The face of the target covered by this antibody joins two kinds of terrain. One part is a helix studded with charged side chains, with a few greasy ones between them. The other is a loop, a neighboring strand and the two chain ends, where exposed backbone matters as much as side chains. The target is a transcriptional regulator from Gammaproteobacteria, and the sequence shown may be one domain of it.

Target sequence: MKKLSIVVHTSLQQELADCLRSLNLQSFMFSHIEEHSSQHKQDAFLSARDKVVGYVPKVRADILLDDERAKTLIDELRGGESFAGKGVYWVCDVEEAGAL

Starting antibody, VH and VL: VH: EVQLLESGGGLVQPGGSLRLSCAASGFKHKIGTMSWVRQAPGKGLEWVSAIYGYSGDTYYADSVKGRFTISRDNSKNTLYLQMNSLRAEDTAVYYCAKQKPIIRVLDFWGQGTLVTVSS VL: DIVMTQSPDSLAVSLGERATINCKSSQSLNTFFGFRPQEAWYQQKPGQPPKLLIYWADNRESGVPDRFSGSGSGTDFTLTISSLQAEDVAVYYCQQHRSYPFTFGQGTKVEIK

Here is the predicted structure of the unmutated complex.
């Protein structure tokens, strides 16, 4: 059991949501987040607004998957054109999950 | 027109080698995971191997591990199966198939190429 | 490996009547949180490659006639052809797509009688 987290700029939220709908999941969750960096002035992808406010607005998708489905999704996201070079992901082990 | 076209089948003696190819054309999107599936004459389907589109990670059926090697050349949209140490039980029609993204079912199949292993 | 077992091995059905094929897996094909079962059905006519009919136990692939339906969860699955047509004469295979190695049932031959 894995938790897959995917972080992209908020401008890509709809594109990511459309991608995740193809998984036929019961649901998936977005969190709106701020990315802070000691180097944010140098980032070529920051908008003029992002440089003024001092952080980059991003969304994080969190998805619970078995190991093989998580590996498959990561491979397809990295091999596709929509998100390559436009985000980060990480995977965590999940000890227990269930319905209440 | 979407097409998967296998080639490289033929007659080979036990212990011999063959390399199968599968050329993909006409697909709107980059092809992700691909598989080989075989069918012995008059028998059912046996999944043989799969290879991921980006990582190139590979999986094999136990019956072929150590003897067969799946590979791909994404610049040519071509899938390969190197078959070594062939045995009579490897005699089959070999199909190239595409996996449906995320879902992983085999949603498009080639016409197959016959491999016959006999003395 | 997950073993897939079909029944019957062959089936003769009159035109316009219902054909039913059963498939049993050695392990649950449900995914985490009870998402759709990782079970599929393929049709293979003589001299042709297999054709995907159904995935996720009950989801018809695009272009598949609605007389084909699937059902089931866990370890027990069914393909139903509600009104058999002449062009439905084929061998039908169930498959698990839950984990590698992917595995198929032994096949069920459907004939007109």
């Amino acid at each position: 059991m894995k938790k897959l987290s995917i972080v992209v700029h908020t401008s890509l939220q709809q594109e990511l949501a459309d991608c995740l709908r193809s998984l036929n999941l019961q649901s998936f969750m977005f969190s709106h987040i701020e990315e802070h960096s000691s180097q944010h002035k140098q980032d070529a992808f920051l908008s003029a607004r992002d440089k003024v406010v001092g952080y980059v607005p991003k969304v994080r998708a969190d998805i619970l998957l078995d190991d093989e489905r998580a590996k498959t999704l990561i491979d397809e996201l990295r091999g596709g054109e929509s998100f390559a070079g436009k985000g980060v992901y990480w995977v965590c082990d999940v000890e227990e999950a269930g319905a209440l | 027109e979407v097409q998967l076209l296998e080639s490289g089948g033929g007659l080979v003696q036990p212990g011999g080698s063959l390399r199968l190819s599968c050329a993909a054309s006409g697909f709107k999107h980059k092809i992700g995971t691909m598989s080989w599936v075989r069918q012995a004459p008059g028998k059912g389907l046996e999944w043989v191997s799969a290879i991921y589109g980006y990582s190139g990670d590979t999986y094999y059926a136990d019956s072929v591990k150590g003897r067969f090697t799946i590979s791909r050349d994404n610049s040519k949209n071509t899938l390969y199966l190197q078959m070594n140490s062939l045995r009579a039980e490897d005699t089959a029609v070999y199909y190239c198939a595409k996996q449906k993204p995320i879902i992983r079912v085999l949603d498009f199949w080639g016409q197959g190429t016959l491999v016959t292993v006999s003395s | 490996d997950i073993v897939m077992t079909q029944s019957p091995d062959s089936l003769a059905v009159s035109l316009g009547e219902r054909a039913t094929i059963n498939c049993k897996s050695s392990q649950s094909l449900n995914t985490f949180f009870g998402f759709r079962p990782q079970e599929a059905w393929y049709q293979q006519k003589p001299g042709q490659p297999p054709k995907l009919l159904i995935y996720w136990a009950d989801n018809r692939e695009s272009g598949v006639p609605d007389r084909f339906s699937g059902s089931g969860s866990g370890t027990d699955f069914t393909l139903t052809i509600s009104s058999l047509q002449a062009e439905d004469v084929a061998v039908y295979y169930c498959q698990q797509h839950r984990s590698y190695p992917f595995t198929f049932g032994q096949g069920t031959k459907v004939e007109i009688k």

Everything here, structures and rankings alike, is computed rather than measured, and whether any of these designs really binds is unknown. Residues are numbered sequentially along each chain.

In the starting model, VH lies mostly along the target's helix. CDR-H2 meets K71, T72, D75, R78 and G79, while CDR-H3 reaches E68, L73, E76 and the loop residue L23. VL covers the target's loop at N24 and Q26, and the chain ends at M1, A97 and G98. Each mutant below is compared with the best design so far, which at first is the starting antibody.

## VH K30->S + VL R98->Y

What happens when two positive charges at the rim are removed? VH K30, in CDR-H1, only grazes the target's G79 and E81. VL R98, in CDR-L3, sits loosely near the target's D66 and E68.

Result: Predicted affinity stays about level, and the start remains the best design so far. VH S30 now hydrogen-bonds to the backbone of the target's G79, and the backbone of VL Y98 bonds to the target's R69. Since neither original side chain was firmly engaged, there was probably little to lose.

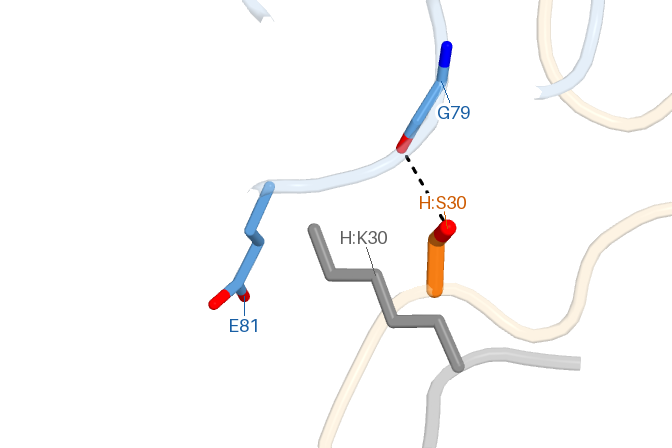
VH K30->S near the target's G79 and E81, with the old side chain in gray, the new one in orange and the target in blue. The close-ups each come from a single predicted structure, whose polar contacts are dashed; the description keeps to bonds found in a majority of the models.

## VL T31->L

Can a greasy side chain do more than a small polar one in CDR-L1? VL T31 makes only slight contact with the target's R69.

Result: The mutant ranks about even with the start, which is kept. VL L31 packs against the target's R69, but leucine cannot answer that residue's charge, which may be why the added contact brings no predicted gain.

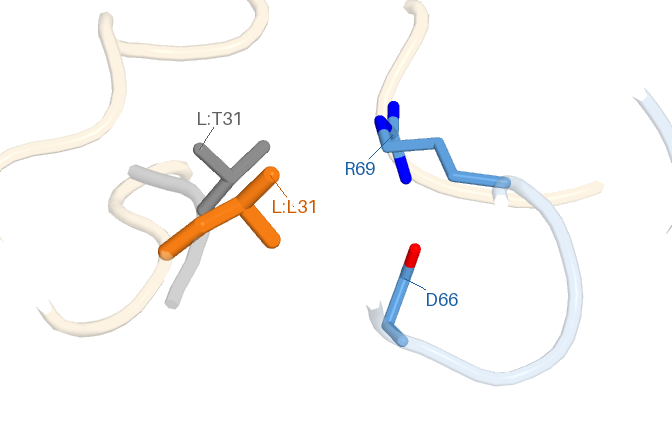
VL T31->L beside the target's D66 and R69.

## VH D57->T + VH R104->L

How much rests on two salt bridges? VH D57, in CDR-H2, pairs with the target's K71. VH R104, in CDR-H3, pairs with the target's E68 and packs on T72.

Result: No clear change in rank, so the start stays in place. VH T57 has no steady contact, while VH L104 packs on the target's R69 and T72. Nearby, VH Y59 switches its hydrogen bond from the target's K71 to E68. These replacement contacts may offset the lost charge pairs.

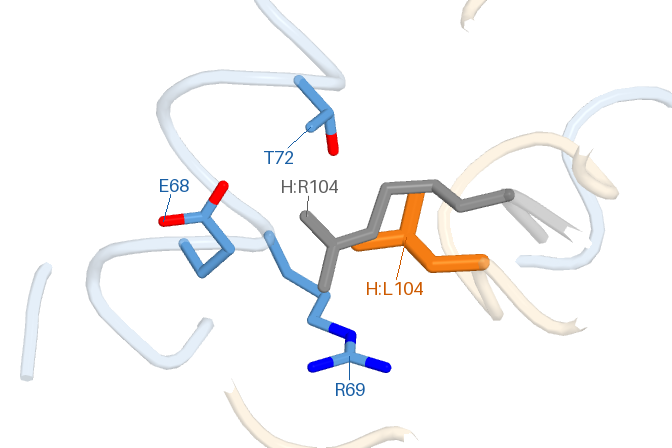
VH R104->L with the target's E68, R69 and T72.

## VL G34->S

Does a small hydroxyl help at the tip of CDR-L1? VL G34 has no steady contact with the target.

Result: Predicted affinity is about the same, and the start is carried on again. VL S34 comes only lightly against the target's N24 and Q26. VL F33 gains packing on the target's L65 and D66, while VH D57 and VH Y59 lose their links to K71. The contacts point in both directions and do not settle the reason.

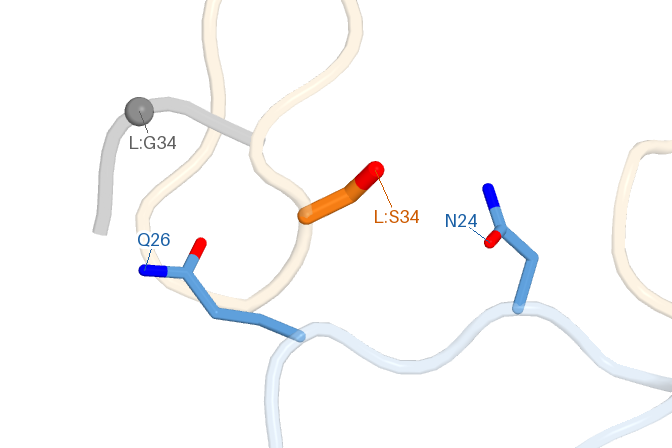
VL G34->S near the target's N24 and Q26, with the old binder laid onto the new model.

## VL F33->N + VL F35->P

What if two phenylalanines leave CDR-L1 together? VL F33 packs on the target's G98, and VL F35 packs on Q26.

Result: This mutant ranks higher and becomes the best design so far. The side chain of VL N33 hydrogen-bonds to the backbone of the target's Q26, S27 and L64, and its own backbone bonds with that of Q26. VL P35 packs on N24 and Q26. A polar asparagine probably suits this exposed backbone better than phenylalanine does, though the test does not separate the two mutations.

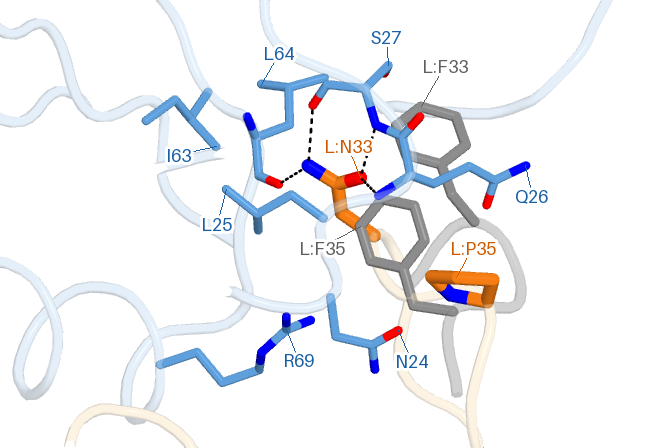
VL F33->N + VL F35->P around the target's N24, L25, Q26, S27, I63, L64 and R69, with the old binder laid onto the new model.

## VH S55->T

Is there room for one more methyl group in CDR-H2? VH S55 hydrogen-bonds to the target's D75 through both its backbone and its side chain.

Result: Predicted affinity barely moves, and the best design so far is unchanged. VH T55 keeps both bonds to the target's D75, as might be expected from a residue with the same hydroxyl. The model also loses the VH D57 salt bridge with K71 and a VH Y54 hydrogen bond to R78.

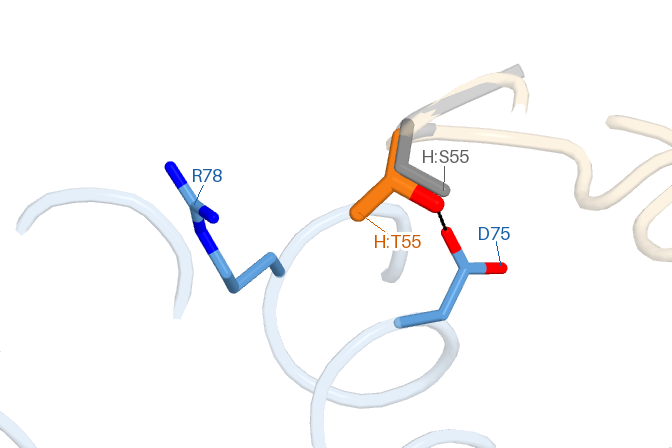
VH S55->T with the target's D75 and R78.

## VH Y59->F

What is a single hydroxyl worth? VH Y59, in CDR-H2, uses its side chain to hydrogen-bond with the target's K71.

Result: The mutant ranks about level and is not carried forward. VH F59 has no steady contact with the target. The lost hydrogen bond was probably a minor contributor in this model.

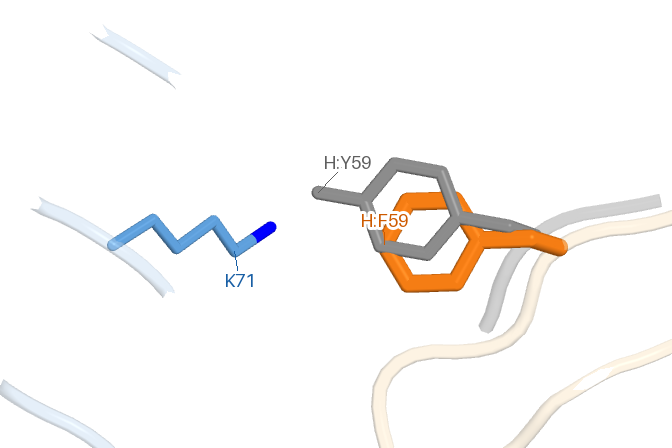
VH Y59->F beside the target's K71.

## VH S55->F + VL F32->G

What follows when one position gains an aromatic ring and another loses one? VH S55 holds the target's D75 by hydrogen bonds. VL F32, in CDR-L1, packs on the target's M1, L64 and A97.

Result: Predicted affinity falls sharply, and the best design so far stands. The model cannot place either new residue with confidence, so its contacts say little. Glycine has no side chain to fill the greasy spot held by VL F32, and phenylalanine cannot replace serine's hydroxyl. Either loss could matter, and the pair cannot be untangled.

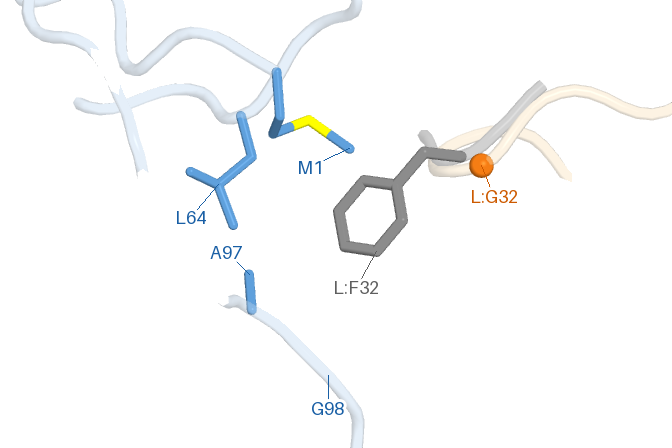
VL F32->G near the target's M1, L64, A97 and G98.

## VH I102->F

Would an aromatic ring suit the tip of CDR-H3? VH I102 packs on the target's L23, L73 and E76, and its backbone hydrogen-bonds to E76.

Result: Predicted affinity rises, making this the best design so far. VH F102 still packs on L23, L73 and E76, and now also reaches the target's C19 and L77. The larger hydrophobic side chain likely covers more of this greasy patch.

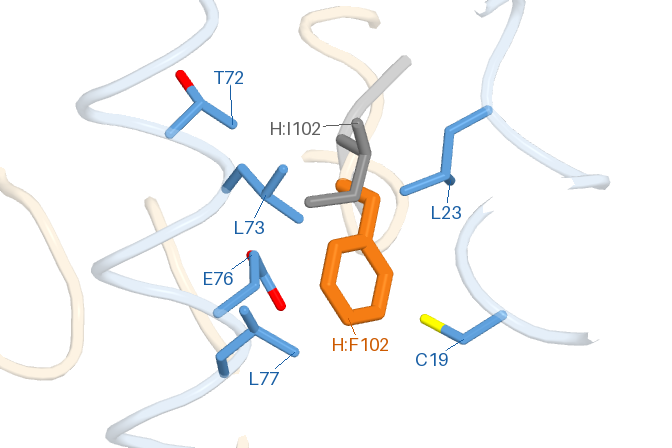
VH I102->F among the target's C19, L23, T72, L73, E76 and L77.

## VH I31->V

Does trimming a hydrophobic side chain in CDR-H1 matter? VH I31 has no steady contact with the target.

Result: The ranking is essentially unchanged, so VH I31 stays. VH V31 makes no steady contact either. The salt bridge between VH R104 and the target's E68 disappears from this model, but nothing in the contacts ties that to the mutation.

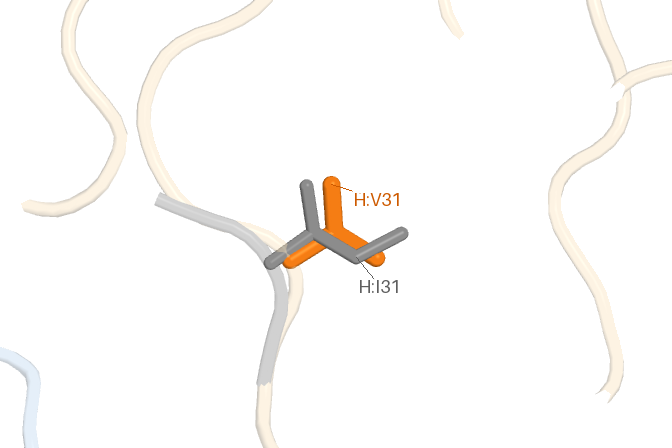
VH I31->V, with no target residue close enough to be drawn.

## VL G34->S + VL H97->D

Does the serine at VL 34 behave differently now that its neighbors are N33 and P35, and with a second mutation in CDR-L3? VL G34 lies lightly against the target's N24, Q26 and R69, while VL H97 has no steady contact.

Result: The double mutant ranks higher and is the new best design so far. VL S34 now hydrogen-bonds to the target's N24, a plausible polar match. VL D97 still touches nothing steadily. VL T31 turns from packing on R69 to bonding with D66, and VH R104 gains a hydrogen bond to T72. The gain belongs to the pair, as neither mutation is tested alone in this background.

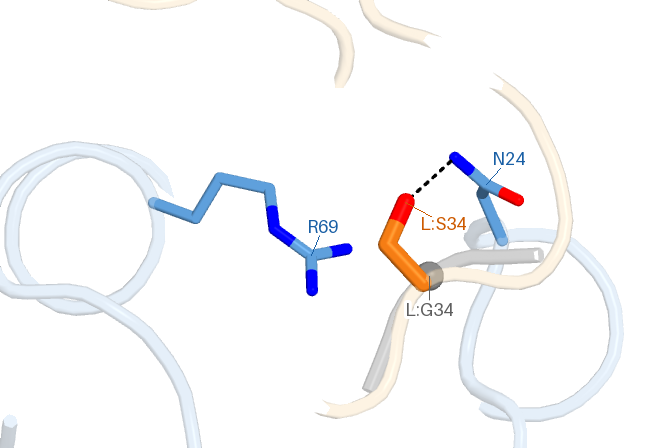
VL G34->S with the target's N24 and R69.

## VH R104->L + VL S99->K

Does losing the arginine in CDR-H3 matter more in this improved design? VH R104 pairs with the target's E68, bonds to that residue's backbone and also engages T72. VL S99, in CDR-L3, only skims E68.

Result: Predicted affinity again holds about steady, and the best design so far is retained. VH L104 packs on the target's E68 and R69, while VL K99 remains only lightly engaged with E68. As in the earlier test of VH R104->L, new packing may make up for the lost polar contacts.

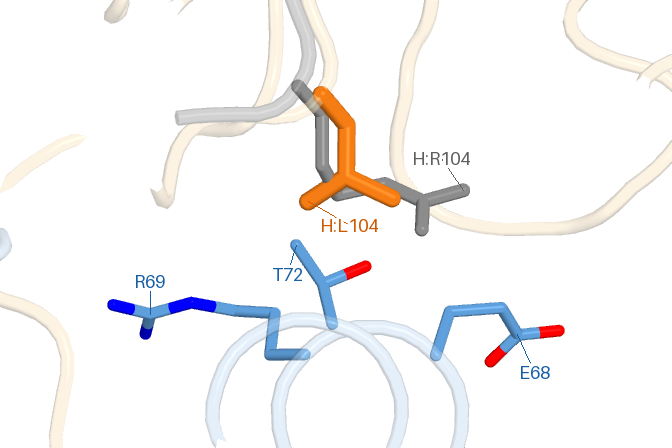
VH R104->L with the target's E68, R69 and T72.

## VL R98->K

Does it matter which positive residue occupies this place in CDR-L3? VL R98 is only loosely near the target's E68.

Result: There is no meaningful shift in rank, and VL R98 remains. VL K98 is just as loosely placed. Swapping one positive charge for another at a weakly engaged site would be expected to change little.

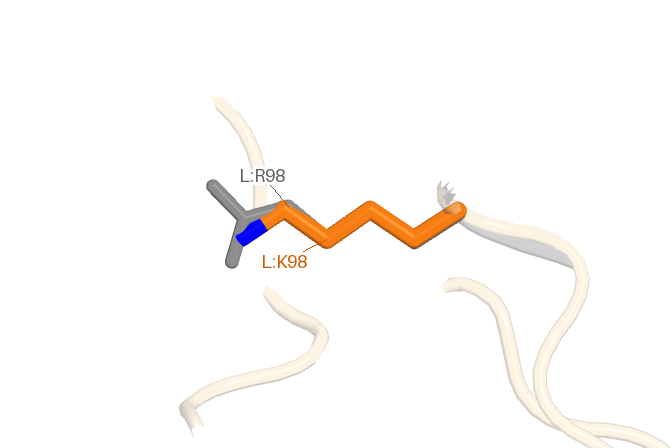
VL R98->K, with no target residue close enough to be drawn.

## VH G53->L + VL S34->R

Can larger side chains replace two small residues? The backbone of VH G53, in CDR-H2, hydrogen-bonds to the target's D75. VL S34 hydrogen-bonds to N24.

Result: The mutant ranks lower, and the best design so far is kept. VH L53 loses the bond to D75. VL R34 gains a bond to the backbone of L23 and packs on N24, L65 and R69, but it also brings its positive charge close to that of R69. This repulsion may contribute, though the test does not isolate it from the change at VH 53.

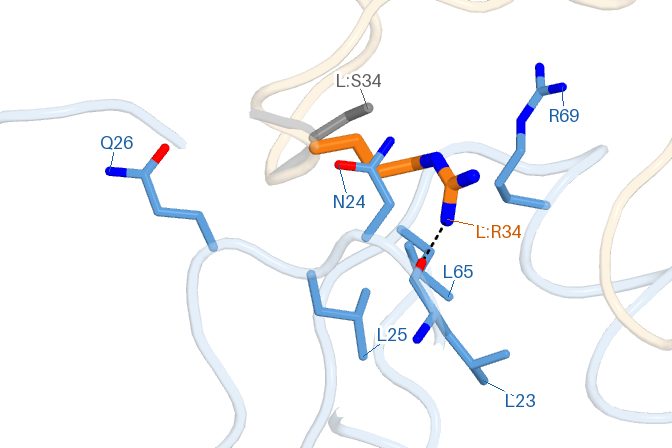
VL S34->R around the target's L23, N24, L25, Q26, L65 and R69.

## VH G53->Y + VL W56->K

What if VH 53 becomes aromatic while an aromatic residue leaves CDR-L2? The backbone of VH G53 bonds to the target's D75, and VL W56 packs on L23 and N24.

Result: Predicted affinity decreases, so neither mutation is carried forward. VH Y53 keeps the backbone bond and adds packing on G79. VL K56 still packs on N24 but loses L23, and a charged lysine is probably a poorer partner for that leucine. The share due to each mutation remains unknown.

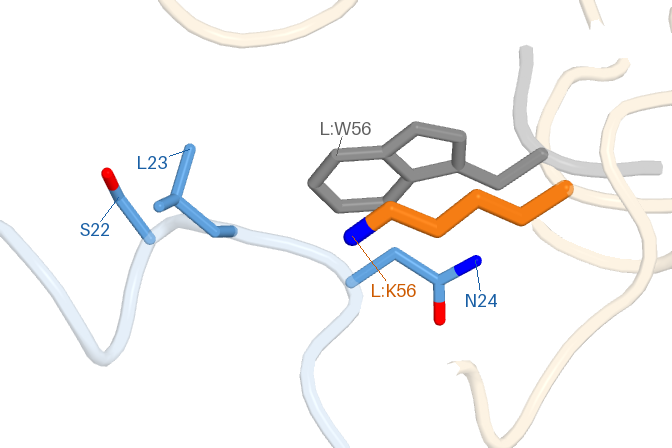
VL W56->K beside the target's S22, L23 and N24.

## VL R98->K + VL S99->K

Would two neighboring lysines in CDR-L3 make more of the target's acidic E68? VL R98 and VL S99 both lie only lightly against it.

Result: Predicted affinity comes out about equal, leaving the best design so far unchanged. VL K99 now packs on E68, but VL Y100 loses its backbone hydrogen bond to the same residue. That exchange may explain the lack of a net gain.

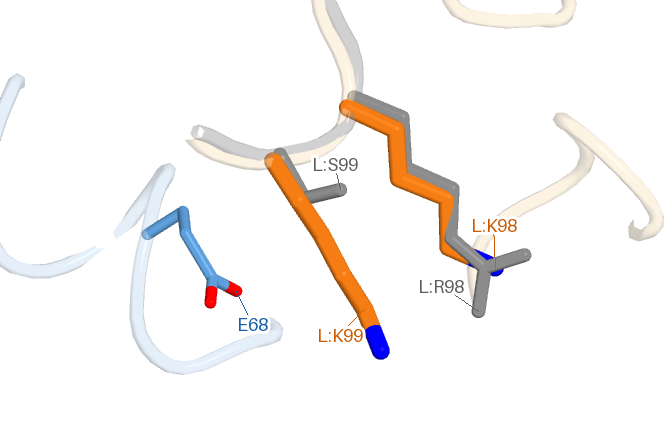
VL R98->K + VL S99->K near the target's E68.

## The final design and what this target wants

The overall best is the design carrying VL F33->N, VL F35->P, VH I102->F, VL G34->S and VL H97->D. It ranks far higher than the start, and its modelled interface carries moderate confidence.

Final antibody, VH and VL: VH: EVQLLESGGGLVQPGGSLRLSCAASGFKHKIGTMSWVRQAPGKGLEWVSAIYGYSGDTYYADSVKGRFTISRDNSKNTLYLQMNSLRAEDTAVYYCAKQKPFIRVLDFWGQGTLVTVSS VL: DIVMTQSPDSLAVSLGERATINCKSSQSLNTFNSPRPQEAWYQQKPGQPPKLLIYWADNRESGVPDRFSGSGSGTDFTLTISSLQAEDVAVYYCQQDRSYPFTFGQGTKVEIK

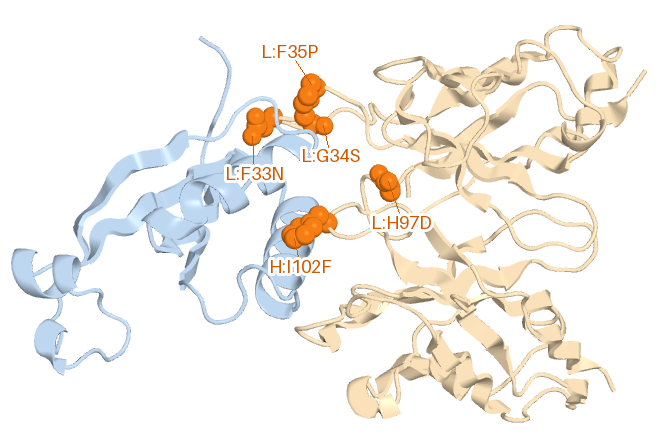
The whole final complex, with the target in pale blue, the binder in pale orange and the side chains that differ from the start as orange spheres.

The clearest single lesson is at VH 102. The predictions favor a large hydrophobic side chain there, with phenylalanine above isoleucine, against the target's C19, L23, L73 and L77. Along the target's loop, they favor a polar, backbone-bonding asparagine at VL 33 together with proline at VL 35, although that credit is shared. Serine at VL 34 ranks well alongside VL D97 in the improved design, but alone in the starting antibody it makes no clear difference.

Other positions seem best left alone, with less certainty because their mutations were paired. Aromatic residues at VL 32 and VL 56 suit the greasy contacts around M1, L64, A97 and L23. Glycine at VH 53 and a small hydroxyl residue at VH 55 fit beside D75, where serine and threonine rank alike. The predictions caution against bulk at VH 53, phenylalanine at VH 55, and arginine at VL 34 near the target's own R69.

Visible charge pairs are not always decisive. VH R104 can become leucine, and VH Y59 can lose its hydroxyl, without a clear predicted cost; VH D57 was replaced only alongside VH R104, again with little change. Extra positive charge at VL 98 and VL 99 also brings no predicted gain. For this target, the predictions favor filling the greasy patch and satisfying the loop's exposed backbone over adding charge at the rim.